Client: Which surface of the target does this nanobody cover? The target is an HPt domain-containing protein from Aliidiomarina.

Target sequence: MQGKDAQLDTELLQQYVEILGKEGIAASFITFESMCPQYLQELHGLMGLENETAIRQCAHKMKGSCRSLGFIRLGQSMEVIEKEQWTMAQLEARVSAWGPMMHEDIAAAKAWLANQT

Starting nanobody: QVQLVESGGGVVQPGRSLRLSCAASGSIGSIRFVGWYRQAPGKQRELVASIFVAIGAPNYADSVKGRFTISRDNSKNTMYLQMNSLKPEDTAVYYCYALVEDEDDGRSGSSDLYWGQGTQVTVSS

Predicted starting complex, target first:
Amino acid sequence: MQGKDAQLDTELLQQYVEILGKEGIAASFITFESMCPQYLQELHGLMGLENETAIRQCAHKMKGSCRSLGFIRLGQSMEVIEKEQWTMAQLEARVSAWGPMMHEDIAAAKAWLANQT
Amino acid sequence: QVQLVESGGGVVQPGRSLRLSCAASGSIGSIRFVGWYRQAPGKQRELVASIFVAIGAPNYADSVKGRFTISRDNSKNTMYLQMNSLKPEDTAVYYCYALVEDEDDGRSGSSDLYWGQGTQVTVSS
């Protein structure tokens, strides 16, 4: 429950700071933030169609984007959708919780970055 | 584990174009992040361009914005740097690099950074 529930992969983010500088990774957080509404819109549309295969494929794509920027628990939540068994009610609850969690975790990533030297 | 091989460097006149390639081979896994650095003699290594593969978010140094474009061919594990309107100030050894994810449950920490050996770009009249 510990490492899988971690908010940020700060070791990875530190590597990015070394490679890109703070400004470079900050720009990538902004791009990710702009993509999230599109992902959620796509996922909600697929849920309305009850297309489970496409839902899992969308979750796989979202997981990749999250992990690439060190958003651990956001990615883990999408992995549950991608790989586990769920009902539509469970799916809806998870997707509804993901939005607020995403805003919280992006804010945390930006705050973490602001404290780097 | 992972090998990166640059190609496409050479000598060109100012105002001309070059296209660099970086081919990845070996135990490739999931590539998270790729990019290009350059280093001129007596200068610090400078980030040129990078891209987060999963989100398609390119980043460019101010000195190359609008002139250079980073891209990828996912099917060939090859990334490119298109360099247009080249200037003498672009003369450097260009290195590609890649951050490759260890496929370990998406938990923190396990990414390895790999570098190519470099390719020379010389812009001179």

Consultant: A mostly helical face, where the target's Leu12, Tyr16, Ile19, Leu20, Ile25, Met35 and Leu69 lie among polar residues such as Asp9, Ser28 and Arg67. Numbering is sequential along each chain, with no antibody scheme. Every structure and effect on binding here is computed, not measured. Each candidate is compared with the reference, the best design so far.

Client: The binder's Ile55, in CDR2, touches the target's Met35, Ser65 and Leu69. Is lysine in its place harmful or helpful?

Consultant: Harmful, the predictions suggest. The candidate has no reliable docked position, perhaps because a charge sits poorly beside methionine and leucine. Isoleucine stays.

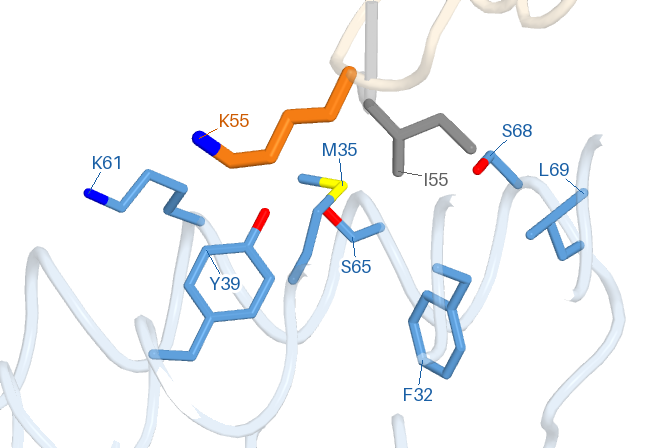
Lysine in place of Ile55, overlaid on the earlier pose near the target's Met35, Ser65 and Leu69, with the old side chain gray, the new one orange and target residues blue. Here and below, any dashes link polar atoms that lie close in one sampled model; the discussion ignores those that don't recur across predictions.

Client: Consider arginine in place of Phe33, aspartate in place of Asn59 and isoleucine in place of Asp104. Phe33, in CDR1, lies against the target's Tyr16, Ile19 and Leu20; Asn59 grazes its Gly24 and Ala27; Asp104 has no lasting contact. Do they raise, lower or preserve binding?

Consultant: They lower predicted binding sharply and are discarded. The pose becomes uncertain. Arginine on a hydrophobic patch is a plausible cause, but the replacements cannot be judged separately.

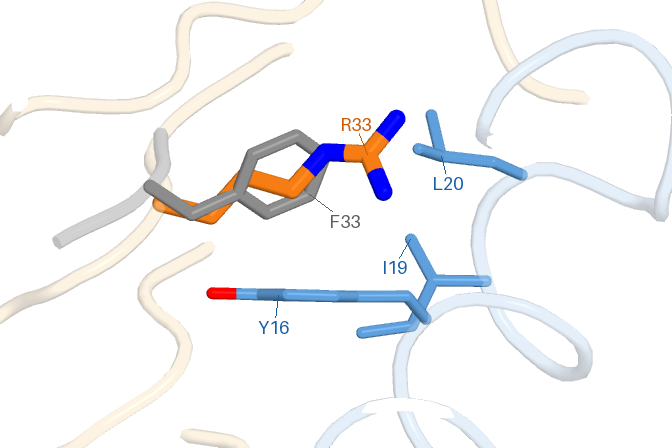
Arginine in place of Phe33, overlaid on the earlier pose beside the target's Tyr16, Ile19 and Leu20.

Client: Leu99, in CDR3, touches the target's Tyr16. Is a variant with phenylalanine there predicted to bind more strongly?

Consultant: Yes, and it becomes the reference. The ring reaches the target's Leu12, Gln15 and Ile19 as well as Tyr16, although the binder's Arg32 loses Leu12. The larger side chain probably covers helix surface that leucine cannot reach.

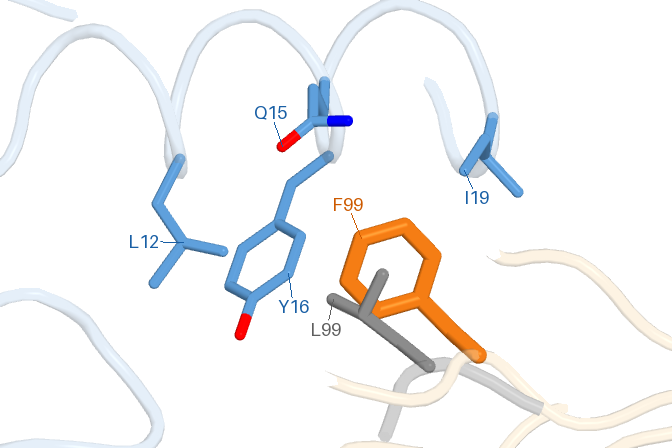
Phenylalanine in place of Leu99, with the target's Leu12, Gln15, Tyr16 and Ile19.

Client: Arg32, in CDR1, now rests against the target's Ser68. Assume leucine takes its place. Is binding predicted to drop?

Consultant: Yes, it is, so arginine is retained. Leucine still meets Ser68, and the binder even gains contacts elsewhere, with Ile19 and Ser68. The contacts do not explain the decline.

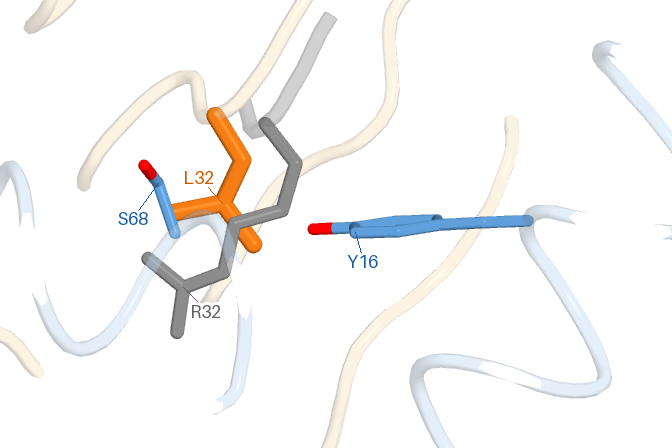
Leucine in place of Arg32, with the target's Tyr16 and Ser68.

Client: Phe52, in CDR2, sits among the target's Tyr16, Leu20, Ile25, Ser28 and Leu69. Explain what methionine in its place does.

Consultant: It impairs modelled binding and is set aside. Methionine holds on to Tyr16 alone. Though hydrophobic, a slender, flexible chain seems unable to fill this pocket as a ring does.

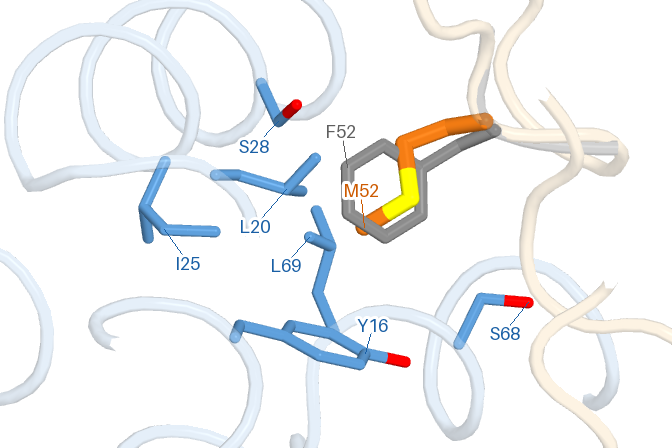
Methionine in place of Phe52, with the target's Tyr16, Leu20, Ile25, Ser28 and Leu69.

Client: Take tryptophan in place of Phe33, valine in place of Phe99 and arginine in place of Leu113. All the old residues touch the target's Ile19; Phe33 also meets Tyr16 and Leu20, and Phe99 meets Leu12, Gln15 and Tyr16. Harmful or helpful?

Consultant: Very harmful, by prediction, so the reference stands. No dependable pose emerges. Added bulk, lost bulk and a new charge arrive on the same patch together, and any of them could be responsible.

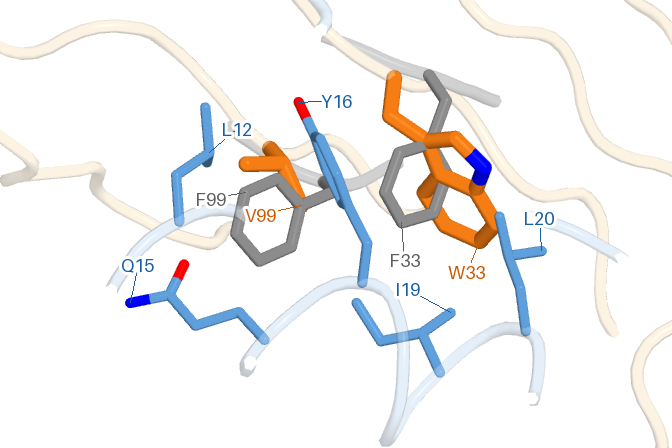
Tryptophan in place of Phe33 and valine in place of Phe99, with the target's Leu12, Gln15, Tyr16, Ile19 and Leu20.

Client: Consider leucine in place of Phe33, which lies on the target's Tyr16, Ile19 and Leu20. Does it raise, lower or preserve binding?

Consultant: It raises predicted binding, making this the reference. Leucine keeps Tyr16 and Leu20, while the binder's Tyr37 and Tyr97 pick up Ile19. Its Arg32 regains Leu12, which Phe99 loses. A more compact side chain may let its neighbours settle against the helix.

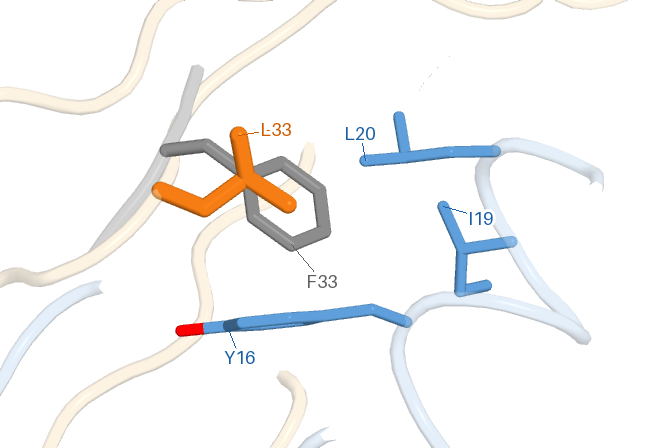
Leucine in place of Phe33, with the target's Tyr16, Ile19 and Leu20.

Client: In CDR3, Tyr97 touches the target's Ile19, Ser108 has no lasting contact, and Gly109 brushes Asp9, Glu11 and Leu12. With arginine, asparagine and proline in their respective places, is binding predicted to be stronger?

Consultant: No, it is predicted to be far weaker, and none is kept. Arg97 only grazes Ile19, and Asn108 and Pro109 stay off the target. The binder's Arg32, Tyr37 and Phe99 also lose Leu12, Ile19 and Gln15, respectively. Removing the ring or stiffening the loop could each contribute.

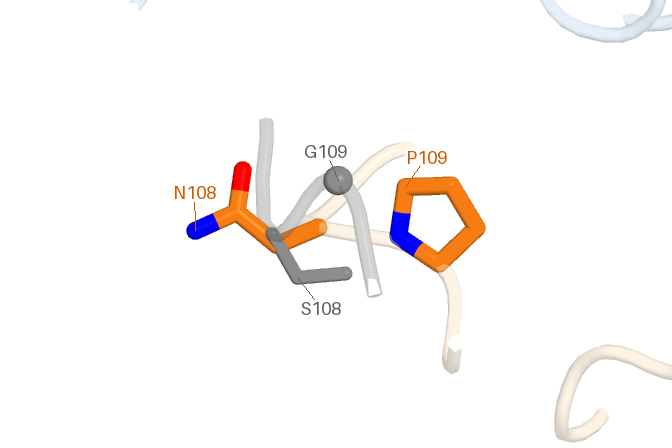
Proline in place of Gly109 and asparagine in place of Ser108, with the old binder overlaid on the new pose and no target residue near enough to draw.

Client: Assume tyrosine in place of Ile55, which now touches the target's Thr31, Met35 and Leu69. Is binding predicted to drop?

Consultant: Yes, steeply, so isoleucine remains. Tyrosine meets the same residues, leaving the loss unexplained by contacts. Taken with lysine, it suggests a site that prefers a compact, nonpolar side chain.

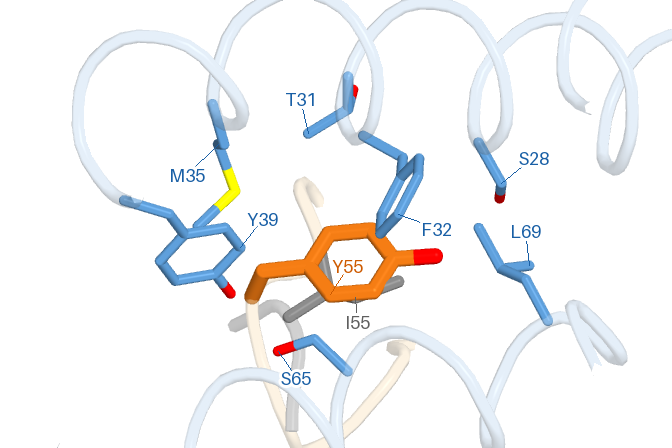
Tyrosine in place of Ile55, with the target's Thr31, Met35, Leu69 and nearby residues.

Client: Explain what threonine does in place of Phe52, the ring among the target's Tyr16, Leu20, Ile25, Ser28 and Leu69.

Consultant: It severely impairs computed binding and is rejected. Threonine hydrogen-bonds to Ser28 but gives up the hydrophobic contacts. The binder's Leu33 gains Ile19, while Trp115 loses it and Glu101 loses its salt bridge to the target's Arg67. A hydrogen bond seems poor compensation for a vacated pocket.

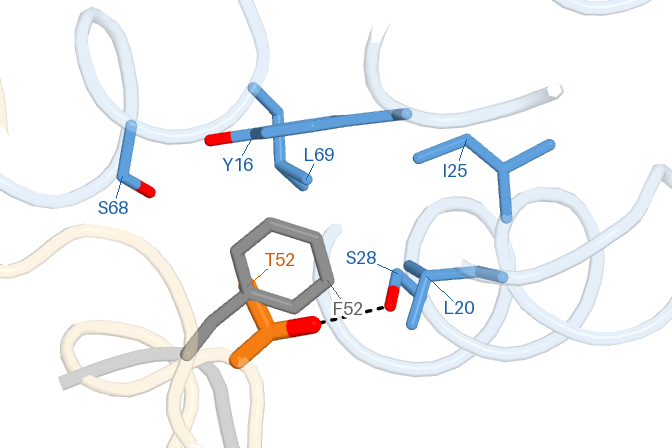
Threonine in place of Phe52, with the target's Tyr16, Leu20, Ile25, Ser28 and Leu69.

Client: Leu33 touches the target's Tyr16 and Leu20. Is methionine in its place harmful or helpful?

Consultant: Harmful in the predictions, so leucine stays. Methionine adds Ile19, but the binder's Ile55 loses Thr31 and its Trp115 loses Ile19. Like phenylalanine, it reaches farther than leucine, possibly at a cost to the fit elsewhere.

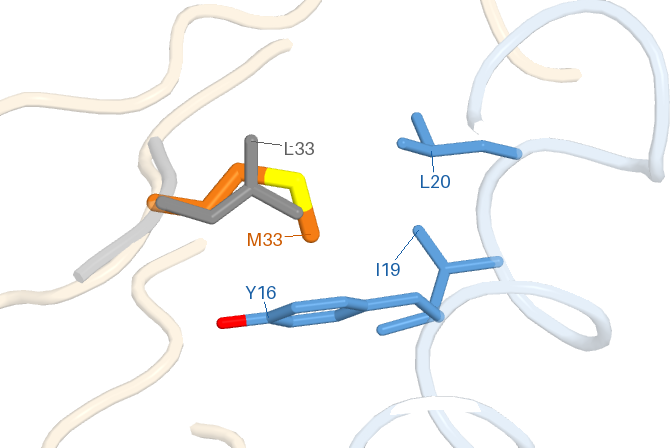
Methionine in place of Leu33, with the target's Tyr16, Ile19 and Leu20.

Client: Consider leucine in place of Arg32, arginine in place of Ser111 and tyrosine in place of Asp112. Arg32 touches the target's Leu12 and Ser68, Ser111 skims Leu12 and Gln15, and Asp112 has no lasting contact. Do they raise, lower or preserve binding?

Consultant: They raise predicted binding, and all enter the reference. Arg111 forms a salt bridge with the target's Asp9 and lies against Leu12. Leu32 only brushes Leu12, Tyr16 and Ser68, and Tyr112 stays clear. The binder's Leu33 gains Ile19 and Phe99 regains Leu12, while Tyr37 and Trp115 lose Ile19. The salt bridge is a tempting explanation, especially as Leu32 alone fares worse in an earlier reference, but no candidate isolates it.

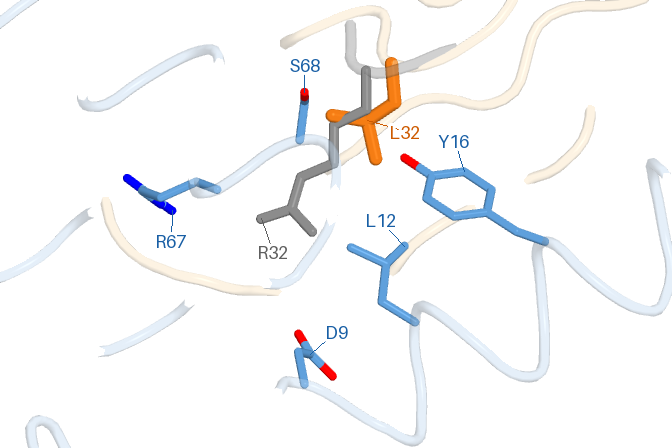
Leucine in place of Arg32, with the target's Asp9, Leu12, Tyr16, Arg67 and Ser68.

Client: Gly29, in CDR1, makes no lasting contact with the target. Is a variant with serine there predicted to bind more strongly?

Consultant: No, it comes out comparable, and glycine stays. Serine does not engage the target either, which probably explains the indifference.

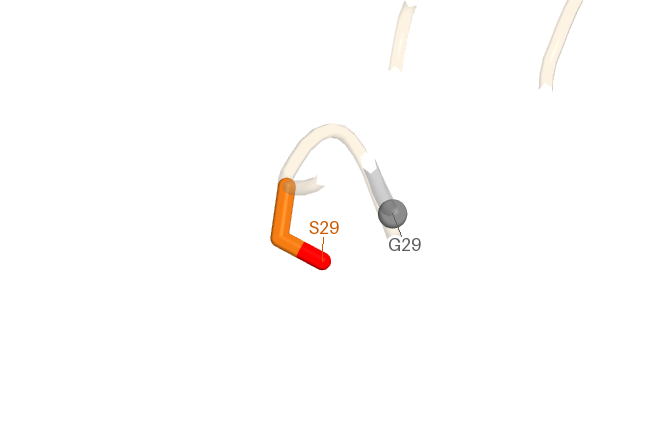
Serine in place of Gly29, with no target residue near enough to draw.

Client: Assume lysine in place of Phe52, which still meets the target's Tyr16, Leu20, Ile25, Ser28 and Leu69. Is binding predicted to drop?

Consultant: Yes, so the ring is retained. Lysine touches and hydrogen-bonds to Ser28 but misses the rest. As with methionine and threonine, the likely cost is an underfilled hydrophobic pocket.

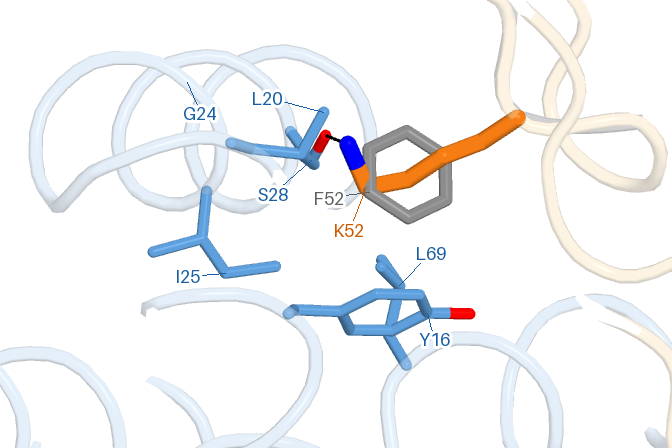
Lysine in place of Phe52, with the target's Tyr16, Leu20, Ile25, Ser28 and Leu69.

Client: Explain the effect of arginine in place of Phe99, with tyrosines in place of Glu101 and Arg107. Phe99 covers the target's Leu12, Gln15, Tyr16 and Ile19, Glu101 now has no lasting contact, and Arg107 grazes Arg67.

Consultant: They greatly impair modelled binding and are dropped. Arg99 keeps Leu12 and Tyr16 and hydrogen-bonds to Gln15, but both it and the binder's Leu33 lose Ile19. Tyr101 meets Arg67, while Tyr107 skims Met1, Gln2 and Gln76. Losing the ring may matter, though the combination prevents assigning blame.

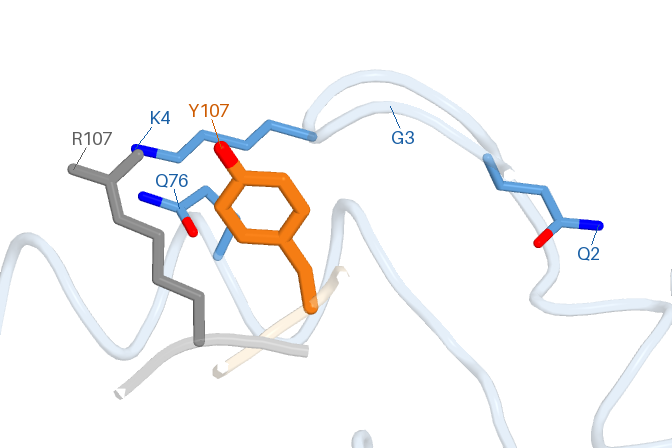
Tyrosine in place of Arg107, with the old binder overlaid on the new pose near the target's Gln2, Gly3, Lys4 and Gln76.

Client: Leu32 lightly brushes the target's Leu12, Tyr16 and Ser68. Is isoleucine in its place harmful or helpful?

Consultant: Neither, by prediction, so leucine remains. Isoleucine rests on Ser68, and the binder's Ala54 gains a backbone hydrogen bond to Ser65. This peripheral position seems to accept either shape.

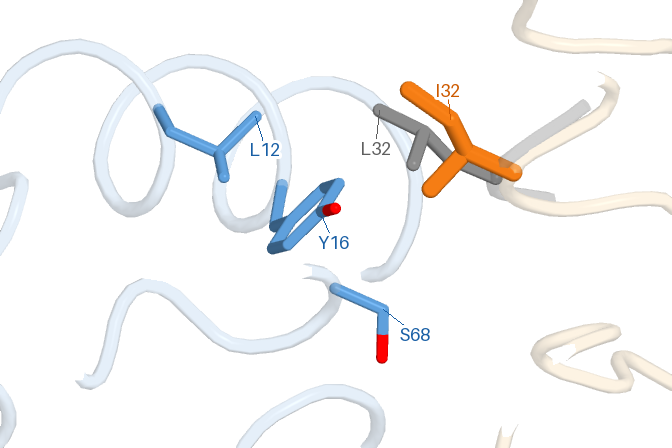
Isoleucine in place of Leu32, with the target's Leu12, Tyr16 and Ser68.

Client: Which design is best overall?

Consultant: The one carrying Leu32, Leu33, Phe99, Arg111 and Tyr112. It is predicted to bind far better than the start, with a confidently modelled interface.

Final nanobody: QVQLVESGGGVVQPGRSLRLSCAASGSIGSILLVGWYRQAPGKQRELVASIFVAIGAPNYADSVKGRFTISRDNSKNTMYLQMNSLKPEDTAVYYCYAFVEDEDDGRSGSRYLYWGQGTQVTVSS

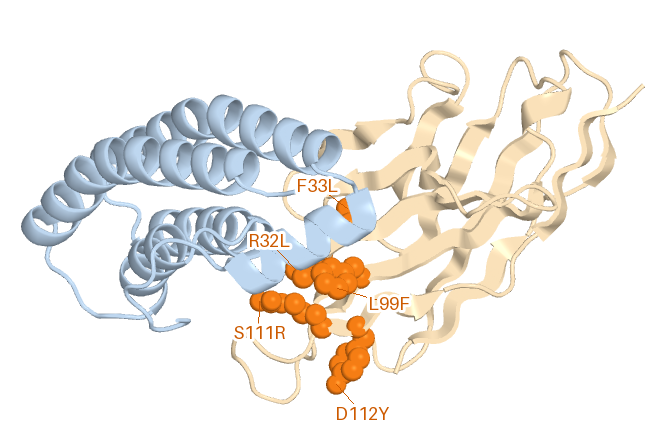
The final complex, with the target pale blue, the binder pale orange and side chains that differ from the start as orange spheres.

Client: What does this target want from a binder?

Consultant: The predictions favor well-fitted hydrophobic side chains. On the binder, that means phenylalanine at 52 among the target's Tyr16, Leu20, Ile25 and Leu69, phenylalanine at 99 along Leu12 to Ile19, leucine at 33 over Tyr16, Ile19 and Leu20, and isoleucine at 55 against Met35 and Leu69. The binder's Tyr37, Leu47, Tyr97 and Leu113 surround the target's Ile19 and Leu20, and Ala57 meets Thr31. Arg111 pairs with the target's Asp9 at the edge, though its own contribution is uncertain.

The predictions disfavor lysine at 52 or 55, giving up the ring at 52, tyrosine at 55, and methionine or phenylalanine where leucine fits at 33. Every combination that puts arginine on the patch around Ile19 also fares poorly.